A binder for this site on the archaeal large ribosomal subunit protein eL8 has to cover a greasy patch with a charged border. The target's Ile42, Ile64, Ala66, Phe67, Ala70 and Leu71 offer nonpolar surface, largely helical, while its Lys43, Glu46, Glu73, Glu74 and Lys75 need water or polar partners. Its loop residues Phe7, Lys10 and Glu63 complete the site. All structures and outcomes here come from prediction, not from measurement.

Target sequence: MTPELSFFVKFKTPPELANATIEIVKMARETGKIRKGVNEVIKSIERGQAKLVVIAENVDPPEIVAFLPALCEEKKIPYIYVPKKEDLGRAAGLEVSASSVSIIDVGEAKTYFEEILKQLETIKRQVSVK

Starting design, a 71-residue minibinder: GPALSEEERREILDFARRMAPKQKEMGFTIKQFRELFMQYLEIVYGDDPDYEEEIPEFEEILDLLEAEAAQ

Predicted complex (target, then binder):
């Protein structure tokens, strides 16, 4: 059997980091500010508001969501993956799935957010080794 | 006159020029990239009062990009 990774997933997010990401989405929703859904996420990137973009790996068809990694890299916005859009939707307070979420204001999640960014930088260095 | 200013046309074309190679690295065809870029423009510009007049100008910009890519 061949693993089914979506082609827009540019790096593997460890399960522990993905779980931590889900938790900071919940915290930012409750004590800060998030945007939910790919249209609002793109707008938040374009407006310079996004501090972190969270992308679900199991989006099918991926369509505009596949645009997000390149857009984030162009705008120098950190991005990270979680395995399931259903979990991301629930974390964002939705009754439906969410293909992506952006964190605008981390609220009380600042320490956890900074730890996630440190781990993300480590993963990105490992992926960019030639 | 045109719905997009010359500056807006240049900015959109330049952005498309930077994004197209990144999408190609991910395995997108030029047709797929064009479809995604039009969706992006709708998200960014779709609330403009003259959006309907902007659409053919967006298409012209992407025609130019596609012609450049075929060189």
């Amino acid at each position: 059997m061949t693993p089914e990774l979506s082609f827009f997933v540019k790096f593997k997010t460890p399960p522990e980091l993905a779980n931590a990401t889900i938790e900071i989405v919940k915290m930012a929703r409750e004590t800060g500010k998030i945007r939910k859904g790919v249209n609002e996420v793109i707008k938040s990137i374009e407006r310079g508001q996004a501090k972190l973009v969270v992308i679900a790996e199991n989006v099918d068809p991926p369509e505009i969501v596949a645009f997000l990694p390149a857009l984030c890299e162009e705008k120098k916005i950190p991005y990270i993956y979680v395995p399931k859009k259903e979990d991301l939707g629930r974390a964002a307070g939705l009754e439906v799935s969410a293909s992506s979420v952006s964190i605008i204001d981390v609220g009380e999640a600042k320490t956890y957010f900074e730890e996630i960014l440190k781990q993300l930088e480590t993963i990105k260095r490992q992926v960019s080794v030639k | 006159g045109p719905a997009l200013s010359e500056e807006e046309r240049r900015e959109i074309l330049d952005f498309a020029r930077r994004m197209a190679p990144k999408q190609k690295e991910m395995g997108f065809t030029i047709k797929q990239f064009r479809e995604l870029f039009m969706q992006y423009l709708e998200i960014v510009y779709g609330d403009d009062p003259d959006y309907e007049e902007e659409i053919p100008e967006f298409e012209e910009i992407l025609d130019l990009l596609e012609a450049e890519a075929a060189q």

Each step alters the template, meaning the best design so far, and is compared with it. Replacements are always in the binder.

## Step 1

Ala69→Asp alters a helix 3 position with no steady target contact. The variant is predicted to be a weaker binder than the template. Asp69 also stays clear of the target, and Gln39 gains packing against target Ile64. These contacts do not explain the loss.

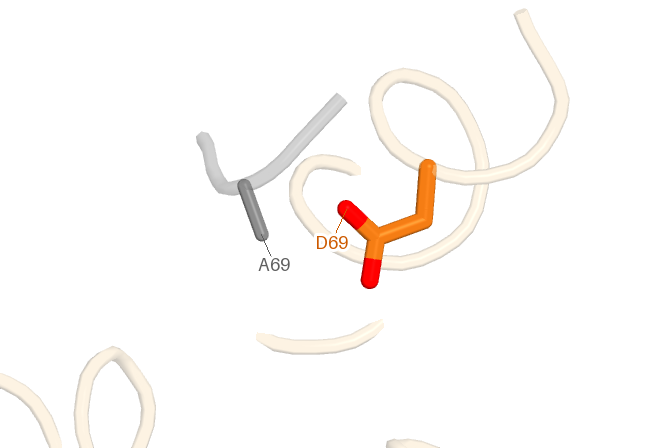
Ala69→Asp, with the old binder laid onto the new pose and no target residue near enough to draw; close-ups show old side chains in gray, new ones in orange and target residues in blue. Each close-up shows one of several predicted models, with close polar atoms joined by dashes; the description keeps to bonds found in a majority of the models.

## Step 2

Arg18→Met replaces a helix 1 residue that packs against target Glu74 and forms a salt bridge with it. After this replacement, the predicted affinity is lower. Met18 keeps the packing but cannot pair with the carboxylate, which suggests that the positive charge matters here.

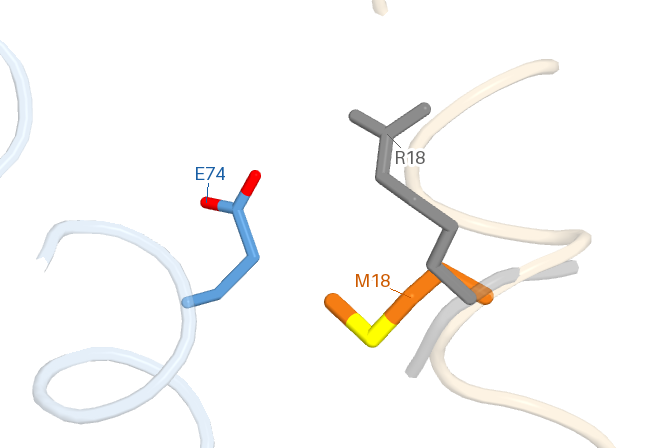
Arg18→Met beside target Glu74.

## Step 3

Phe15→Tyr adds a hydroxyl to a helix 1 ring lying against target Leu71 and Glu74. The result is a predicted loss of affinity. Tyr15 retains both contacts, reaches target Lys75 and hydrogen bonds to target Glu46. The new bond may not repay the cost of stripping water from two polar groups.

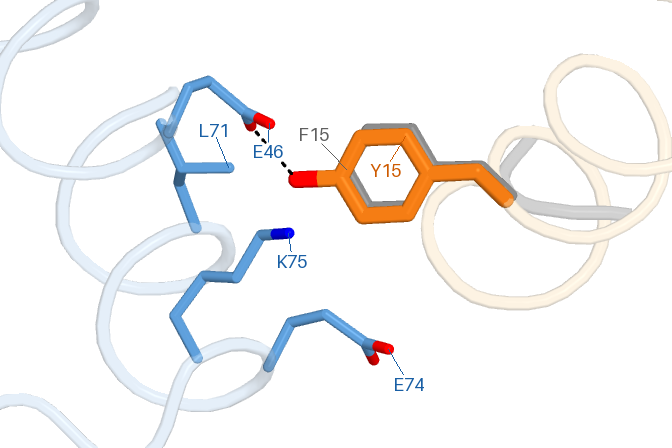
Phe15→Tyr with target Glu46, Leu71, Glu74 and Lys75.

## Step 4

Gln23→Leu changes a helix 1 residue that only grazes target Ala66, Phe67 and Ala70. Should the binder carry it, affinity is expected to hold about steady. Leu23 packs against target Phe67, apparently for little net benefit, and the template is unchanged.

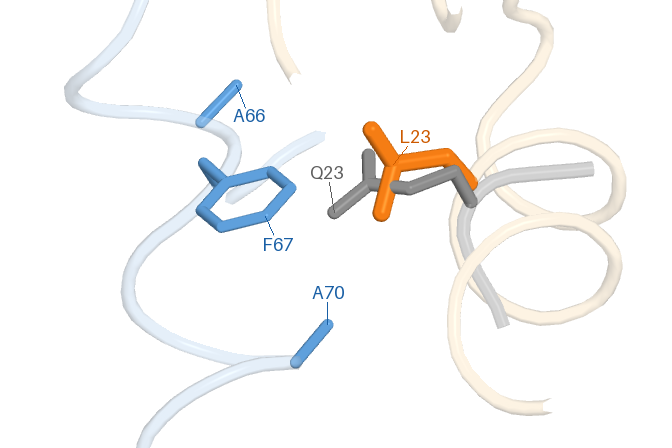
Gln23→Leu with target Ala66, Phe67 and Ala70.

## Step 5

Met19→Val shortens a helix 1 side chain spanning target Phe67, Ala70 and Leu71. All told, the variant is predicted to bind more weakly. Of these, Val19 reaches only Phe67, and a new salt bridge from Lys22 to target Glu73 does not compensate. Valine is probably too short to cover the patch.

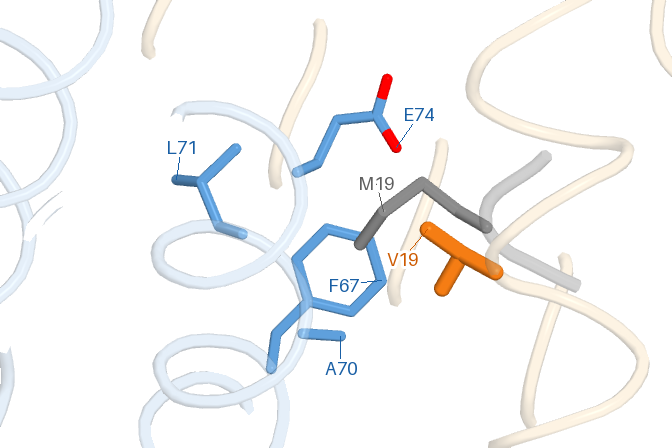
Met19→Val with target Phe67, Ala70, Leu71 and Glu74.

## Step 6

Gln23→Phe/Gln39→His/Ile43→Leu alters the lightly engaged Gln23 and two helix 2 residues: Gln39 brushes target Ile64, and Ile43 rests on target Asn39, Ile42 and Lys43. Modelled engagement with the target fades sharply. Phe23 packs on target Ala66 and Phe67, His39 hydrogen bonds to target Asn39, and Phe28 gains target Glu63, while Leu43 loses target Lys43. The new shapes may fit poorly despite the added contacts, but no single replacement can be blamed.

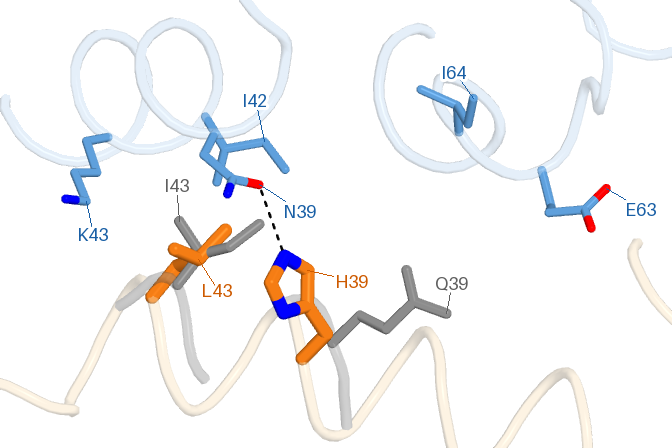
Ile43→Leu and Gln39→His with target Asn39, Ile42, Lys43, Glu63 and Ile64.

## Step 7

Ala20→Trp/Glu25→Arg/Met26→Gln falls within helix 1, where only Met26 of the three touches the target steadily, at Phe7 and Phe8. The variant is predicted to be a stronger binder and becomes the template. Gln26 keeps only target Phe7, and neither Trp20 nor Arg25 makes a lasting contact. The contacts leave the gain unexplained, and the credit cannot be divided.

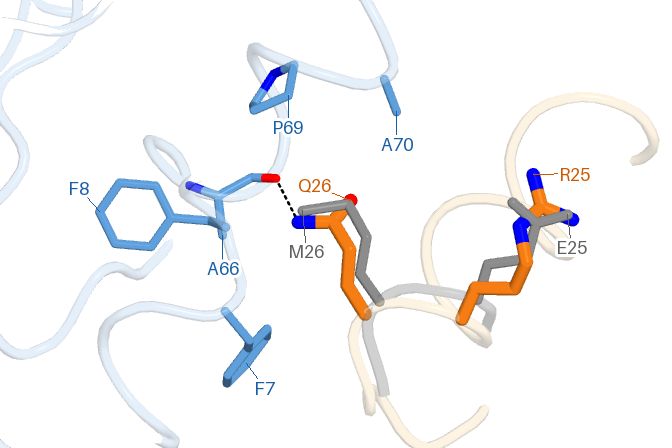
Met26→Gln and Glu25→Arg with target Phe7, Phe8, Ala66, Pro69 and Ala70.

## Step 8

Arg18→Asn/Lys22→Gln/Phe33→Met removes the salt bridge to target Glu74, a helix 1 lysine resting on target Ala70, and a helix 2 ring that skims target Phe67. After these replacements, the computed affinity is lower. Asn18 merely brushes target Ala70, Gln22 hydrogen bonds to target Lys10, and Met33 has no steady contact. Phe15 moves from target Glu74 toward Phe67 and Ala70. Losing both positive charges may loosen helix 1 from the acidic border.

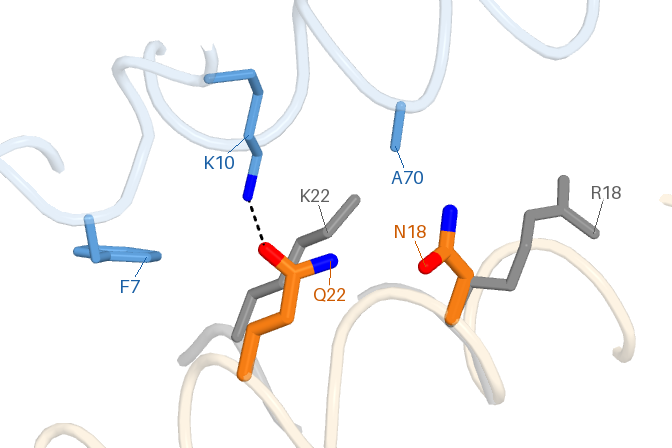
Lys22→Gln and Arg18→Asn with target Phe7, Lys10 and Ala70, the old binder laid onto the new pose.

## Step 9

Arg18→Glu/Leu36→Gln reverses the charge facing target Glu74 and replaces a helix 2 leucine packed on target Glu63 and Ile64. The result is a large predicted loss of affinity. Glu18 lies near the like-charged target Glu73, and Gln36 scarcely meets the leucine's former partners. Lys22 approaches target Lys10, and both it and Met19 leave target Ala70. Repulsion and lost packing plausibly both contribute.

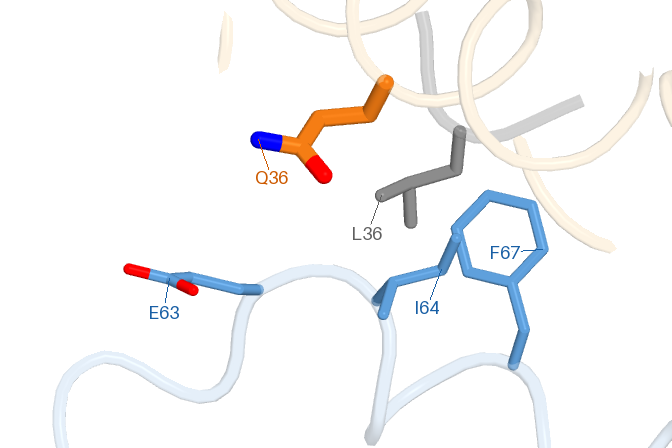
Leu36→Gln with target Glu63, Ile64 and Phe67.

## Step 10

Pro21→Arg replaces a helix 1 proline with no steady target contact. With this replacement, affinity is expected to rise, and the variant becomes the template. Arg21 makes no steady contact either, so the effect appears indirect. Restoring a backbone NH may steady the helix, and added positive charge may suit the target's nearby glutamates.

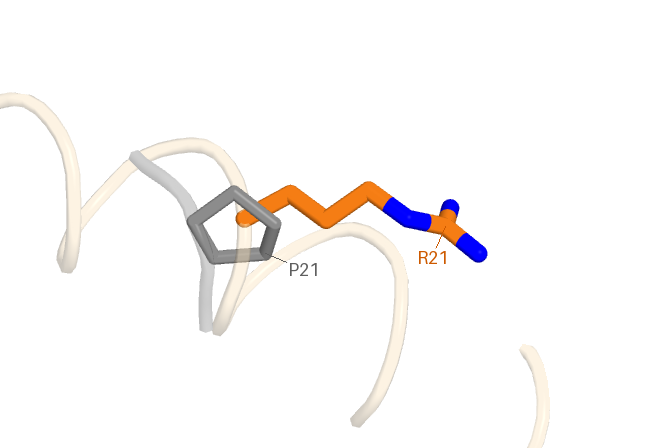
Pro21→Arg, with no target residue near enough to draw.

## Step 11

Tyr40→Lys replaces a helix 2 residue that packs on target Ile42, Glu46, Phe67 and Leu71 and hydrogen bonds to that glutamate. All told, the variant is predicted to bind far more weakly. Lys40 forms a salt bridge with target Glu46 and still touches Phe67, but abandons Ile42 and Leu71. Gln23 and Phe28 also lose their hold on target Ala66. An ion pair seems a poor substitute for the ring's broad nonpolar coverage.

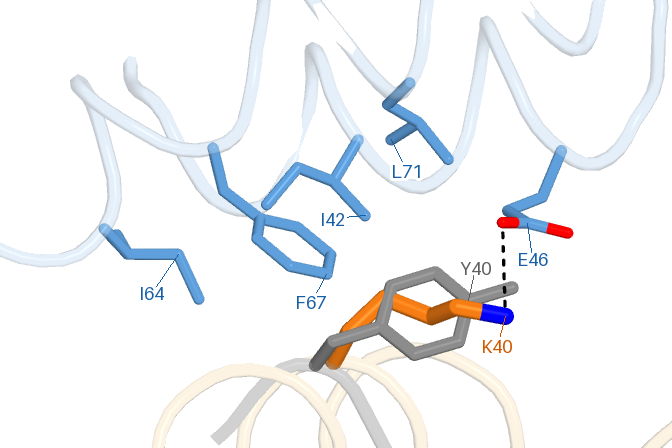
Tyr40→Lys with target Ile42, Glu46, Ile64, Phe67 and Leu71.

## Step 12

Ala3→Val/Gln23→Ala changes a loop residue with no steady contact, along with a glutamine that in this template packs on target Phe67 and hydrogen bonds to the backbone of target Ala66. Predicted engagement with the target fades. Neither new residue holds a contact, although Phe33 and Leu36 gain packing on target Phe67. Truncation at position 23 is the likelier cause, but it is not tested alone.

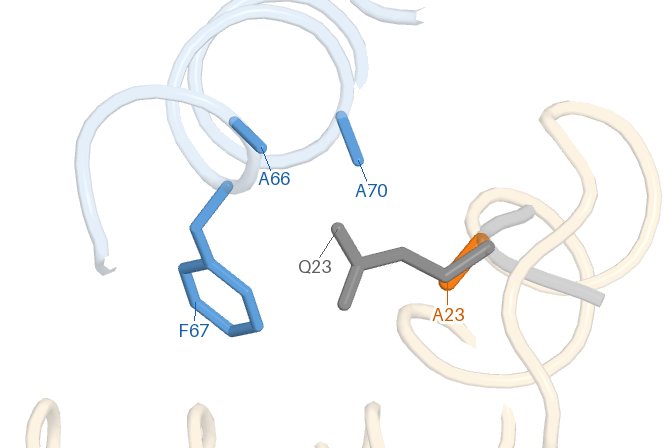
Gln23→Ala with target Ala66, Phe67 and Ala70.

## Step 13

Ile43→Thr puts a smaller, polar side chain where isoleucine meets target Asn39, Ile42 and Lys43. The variant is modelled as a weaker binder than the template. Thr43 keeps all three partners and adds a hydrogen bond to target Asn39. Since leucine also appears here in a losing variant, isoleucine's particular shape and nonpolar bulk may both count.

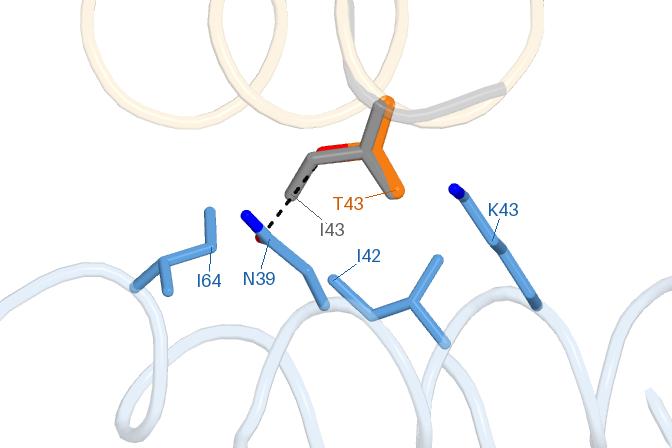
Ile43→Thr with target Asn39, Ile42, Lys43 and Ile64.

## Step 14

Met19→Leu/Gln23→Leu replaces the methionine, now covering target Phe67, Ala70, Leu71 and Glu74, and the glutamine bonded to the backbone of target Ala66. After these replacements, the predicted affinity is lower. Leu19 retains only target Phe67 and Ala70, while Leu23 touches Phe67 without the hydrogen bond. Leu23 alone was neutral on an earlier template, which points tentatively to lost reach at position 19.

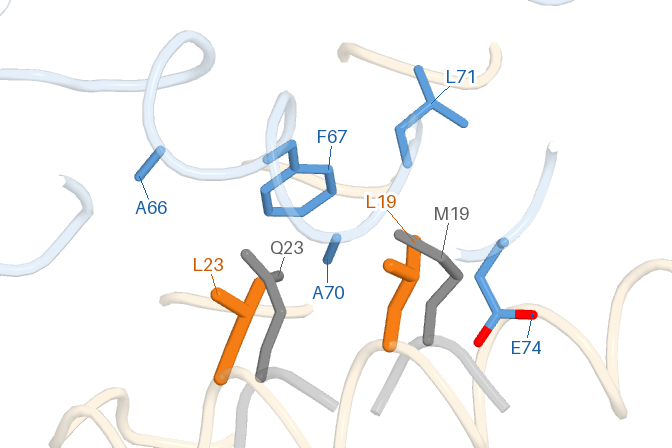
Met19→Leu and Gln23→Leu with target Ala66, Phe67, Ala70, Leu71 and Glu74.

## Step 15

Phe37→Asn/Tyr40→Gln exchanges two helix 2 rings for amides. Both rings lie against target Phe67, and Tyr40 also meets target Ile42, Glu46 and Leu71. The result is a large predicted loss of affinity. The variant has no reliable modelled placement on the target, so its contacts cannot be described. Removing so much nonpolar surface probably undermines the core of the interface.

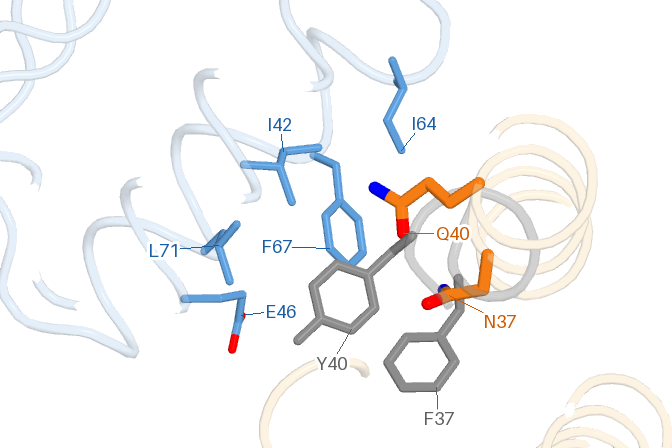
Tyr40→Gln and Phe37→Asn with target Ile42, Glu46, Ile64, Phe67 and Leu71, the variant laid onto the earlier design's pose.

## Step 16

Lys22→His/Gln26→Val alters two helix 1 contacts. In this template Lys22 lies along target Ala70, Glu73 and Glu74, with a salt bridge to the last, and Gln26 touches target Lys10. Should the binder carry both replacements, affinity is expected to fall. His22 loses target Glu73 and offers Glu74 a hydrogen bond in place of the ion pair, while Val26 rests on target Phe7. The lost charge is a plausible cause, though valine may contribute.

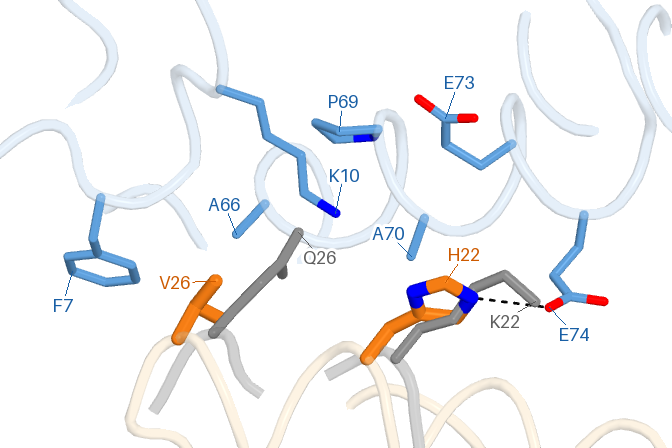
Lys22→His and Gln26→Val with target Phe7, Lys10, Ala66, Pro69, Ala70, Glu73 and Glu74.

## Step 17

Gln23→Met/Lys31→Glu replaces the glutamine that engages target Phe67 and the Ala66 backbone, together with a helix 2 lysine lacking steady contacts. All told, the variant is predicted to bind more strongly, and it becomes the template. Met23 gives up the hydrogen bond but packs on both target Phe67 and Ala70, the second of which neither leucine nor phenylalanine packed against from here. Its flexible chain may fit the patch better, although Glu31, also without steady contacts, could help indirectly.

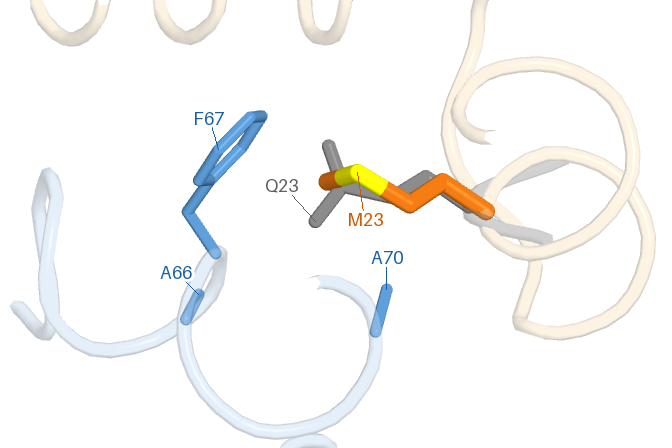
Gln23→Met with target Ala66, Phe67 and Ala70.

## Step 18

Met19→Asn/Lys22→Tyr replaces the methionine stretching from target Phe67 to Glu74 and the lysine paired with that glutamate. Computed engagement with the target fades sharply. Asn19 keeps only target Phe67, while Tyr22 turns to target Phe7 and Lys10, hydrogen bonding to both (to Phe7 through its backbone). Phe15 and Arg18 lose their packing on target Glu74. Helix 1 appears to slip, and its new contacts apparently do not make up for the old.

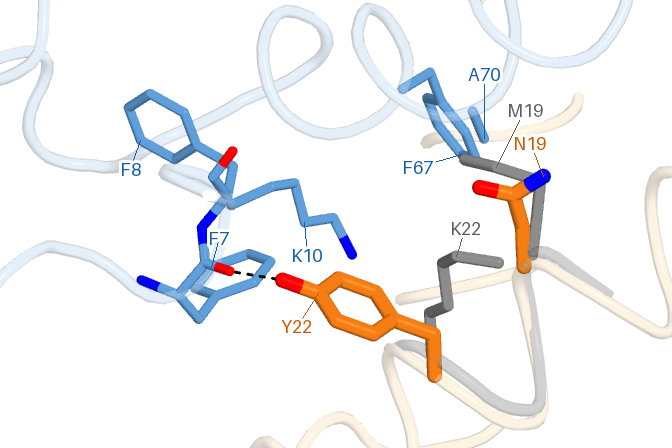
Lys22→Tyr and Met19→Asn with target Phe7, Phe8, Lys10, Phe67 and Ala70, the old binder laid onto the new pose.

## Step 19

Phe15→Asn replaces the ring that now covers target Leu71, Glu74 and Lys75. The variant is predicted to be a weaker binder than the template. Asn15 only grazes target Glu74. Together with the tyrosine result, this suggests that the position prefers a large, wholly nonpolar side chain.

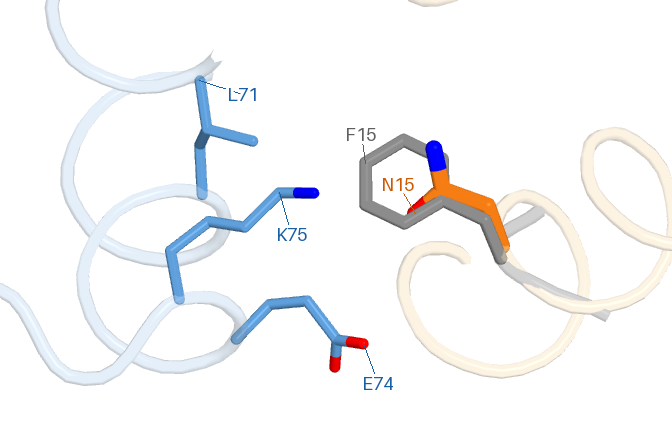
Phe15→Asn with target Leu71, Glu74 and Lys75.

## What the predictions favor

The best design comes from step 17 and carries Ala20→Trp/Pro21→Arg/Gln23→Met/Glu25→Arg/Met26→Gln/Lys31→Glu. It is predicted to bind far more strongly than the starting design, with a confidently modelled interface.

Final design: GPALSEEERREILDFARRMWRKMKRQGFTIEQFRELFMQYLEIVYGDDPDYEEEIPEFEEILDLLEAEAAQ

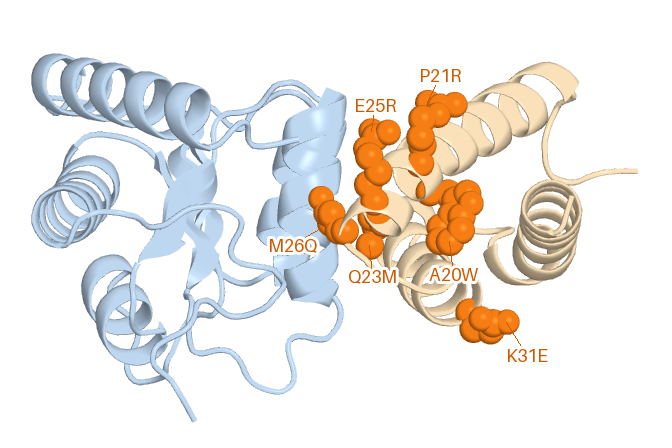
The final complex, with the target in pale blue, the binder in pale orange and side chains that differ from the start as orange spheres.

The predictions favor broad nonpolar coverage of target Phe67, Ala70 and Leu71. Helix 1 supplies it through an aromatic ring at position 15 and long, flexible methionines at 19 and 23, the last supported only as part of a pair. Helix 2 supplies Phe37 and Tyr40, whose hydroxyl also satisfies target Glu46, with Leu36 on target Ile64 and Ile43 against target Ile42.

At the border, the predictions favor long, positive side chains at positions 18 and 22 facing target Glu74. The binder's Asp47 pairs with target Lys43 and its Phe28 covers target Phe7 and Ala66, though neither was varied. Positions without target contacts also matter, as the computed gain from Pro21→Arg shows.

The predictions argue against shorter side chains at position 19, neutral or negative ones at 18, and loss of the ring at 15 or 40. They also discourage making a nonpolar contact polar for the sake of one more hydrogen bond or salt bridge, which lowered the modelled affinity at positions 15, 40 and 43.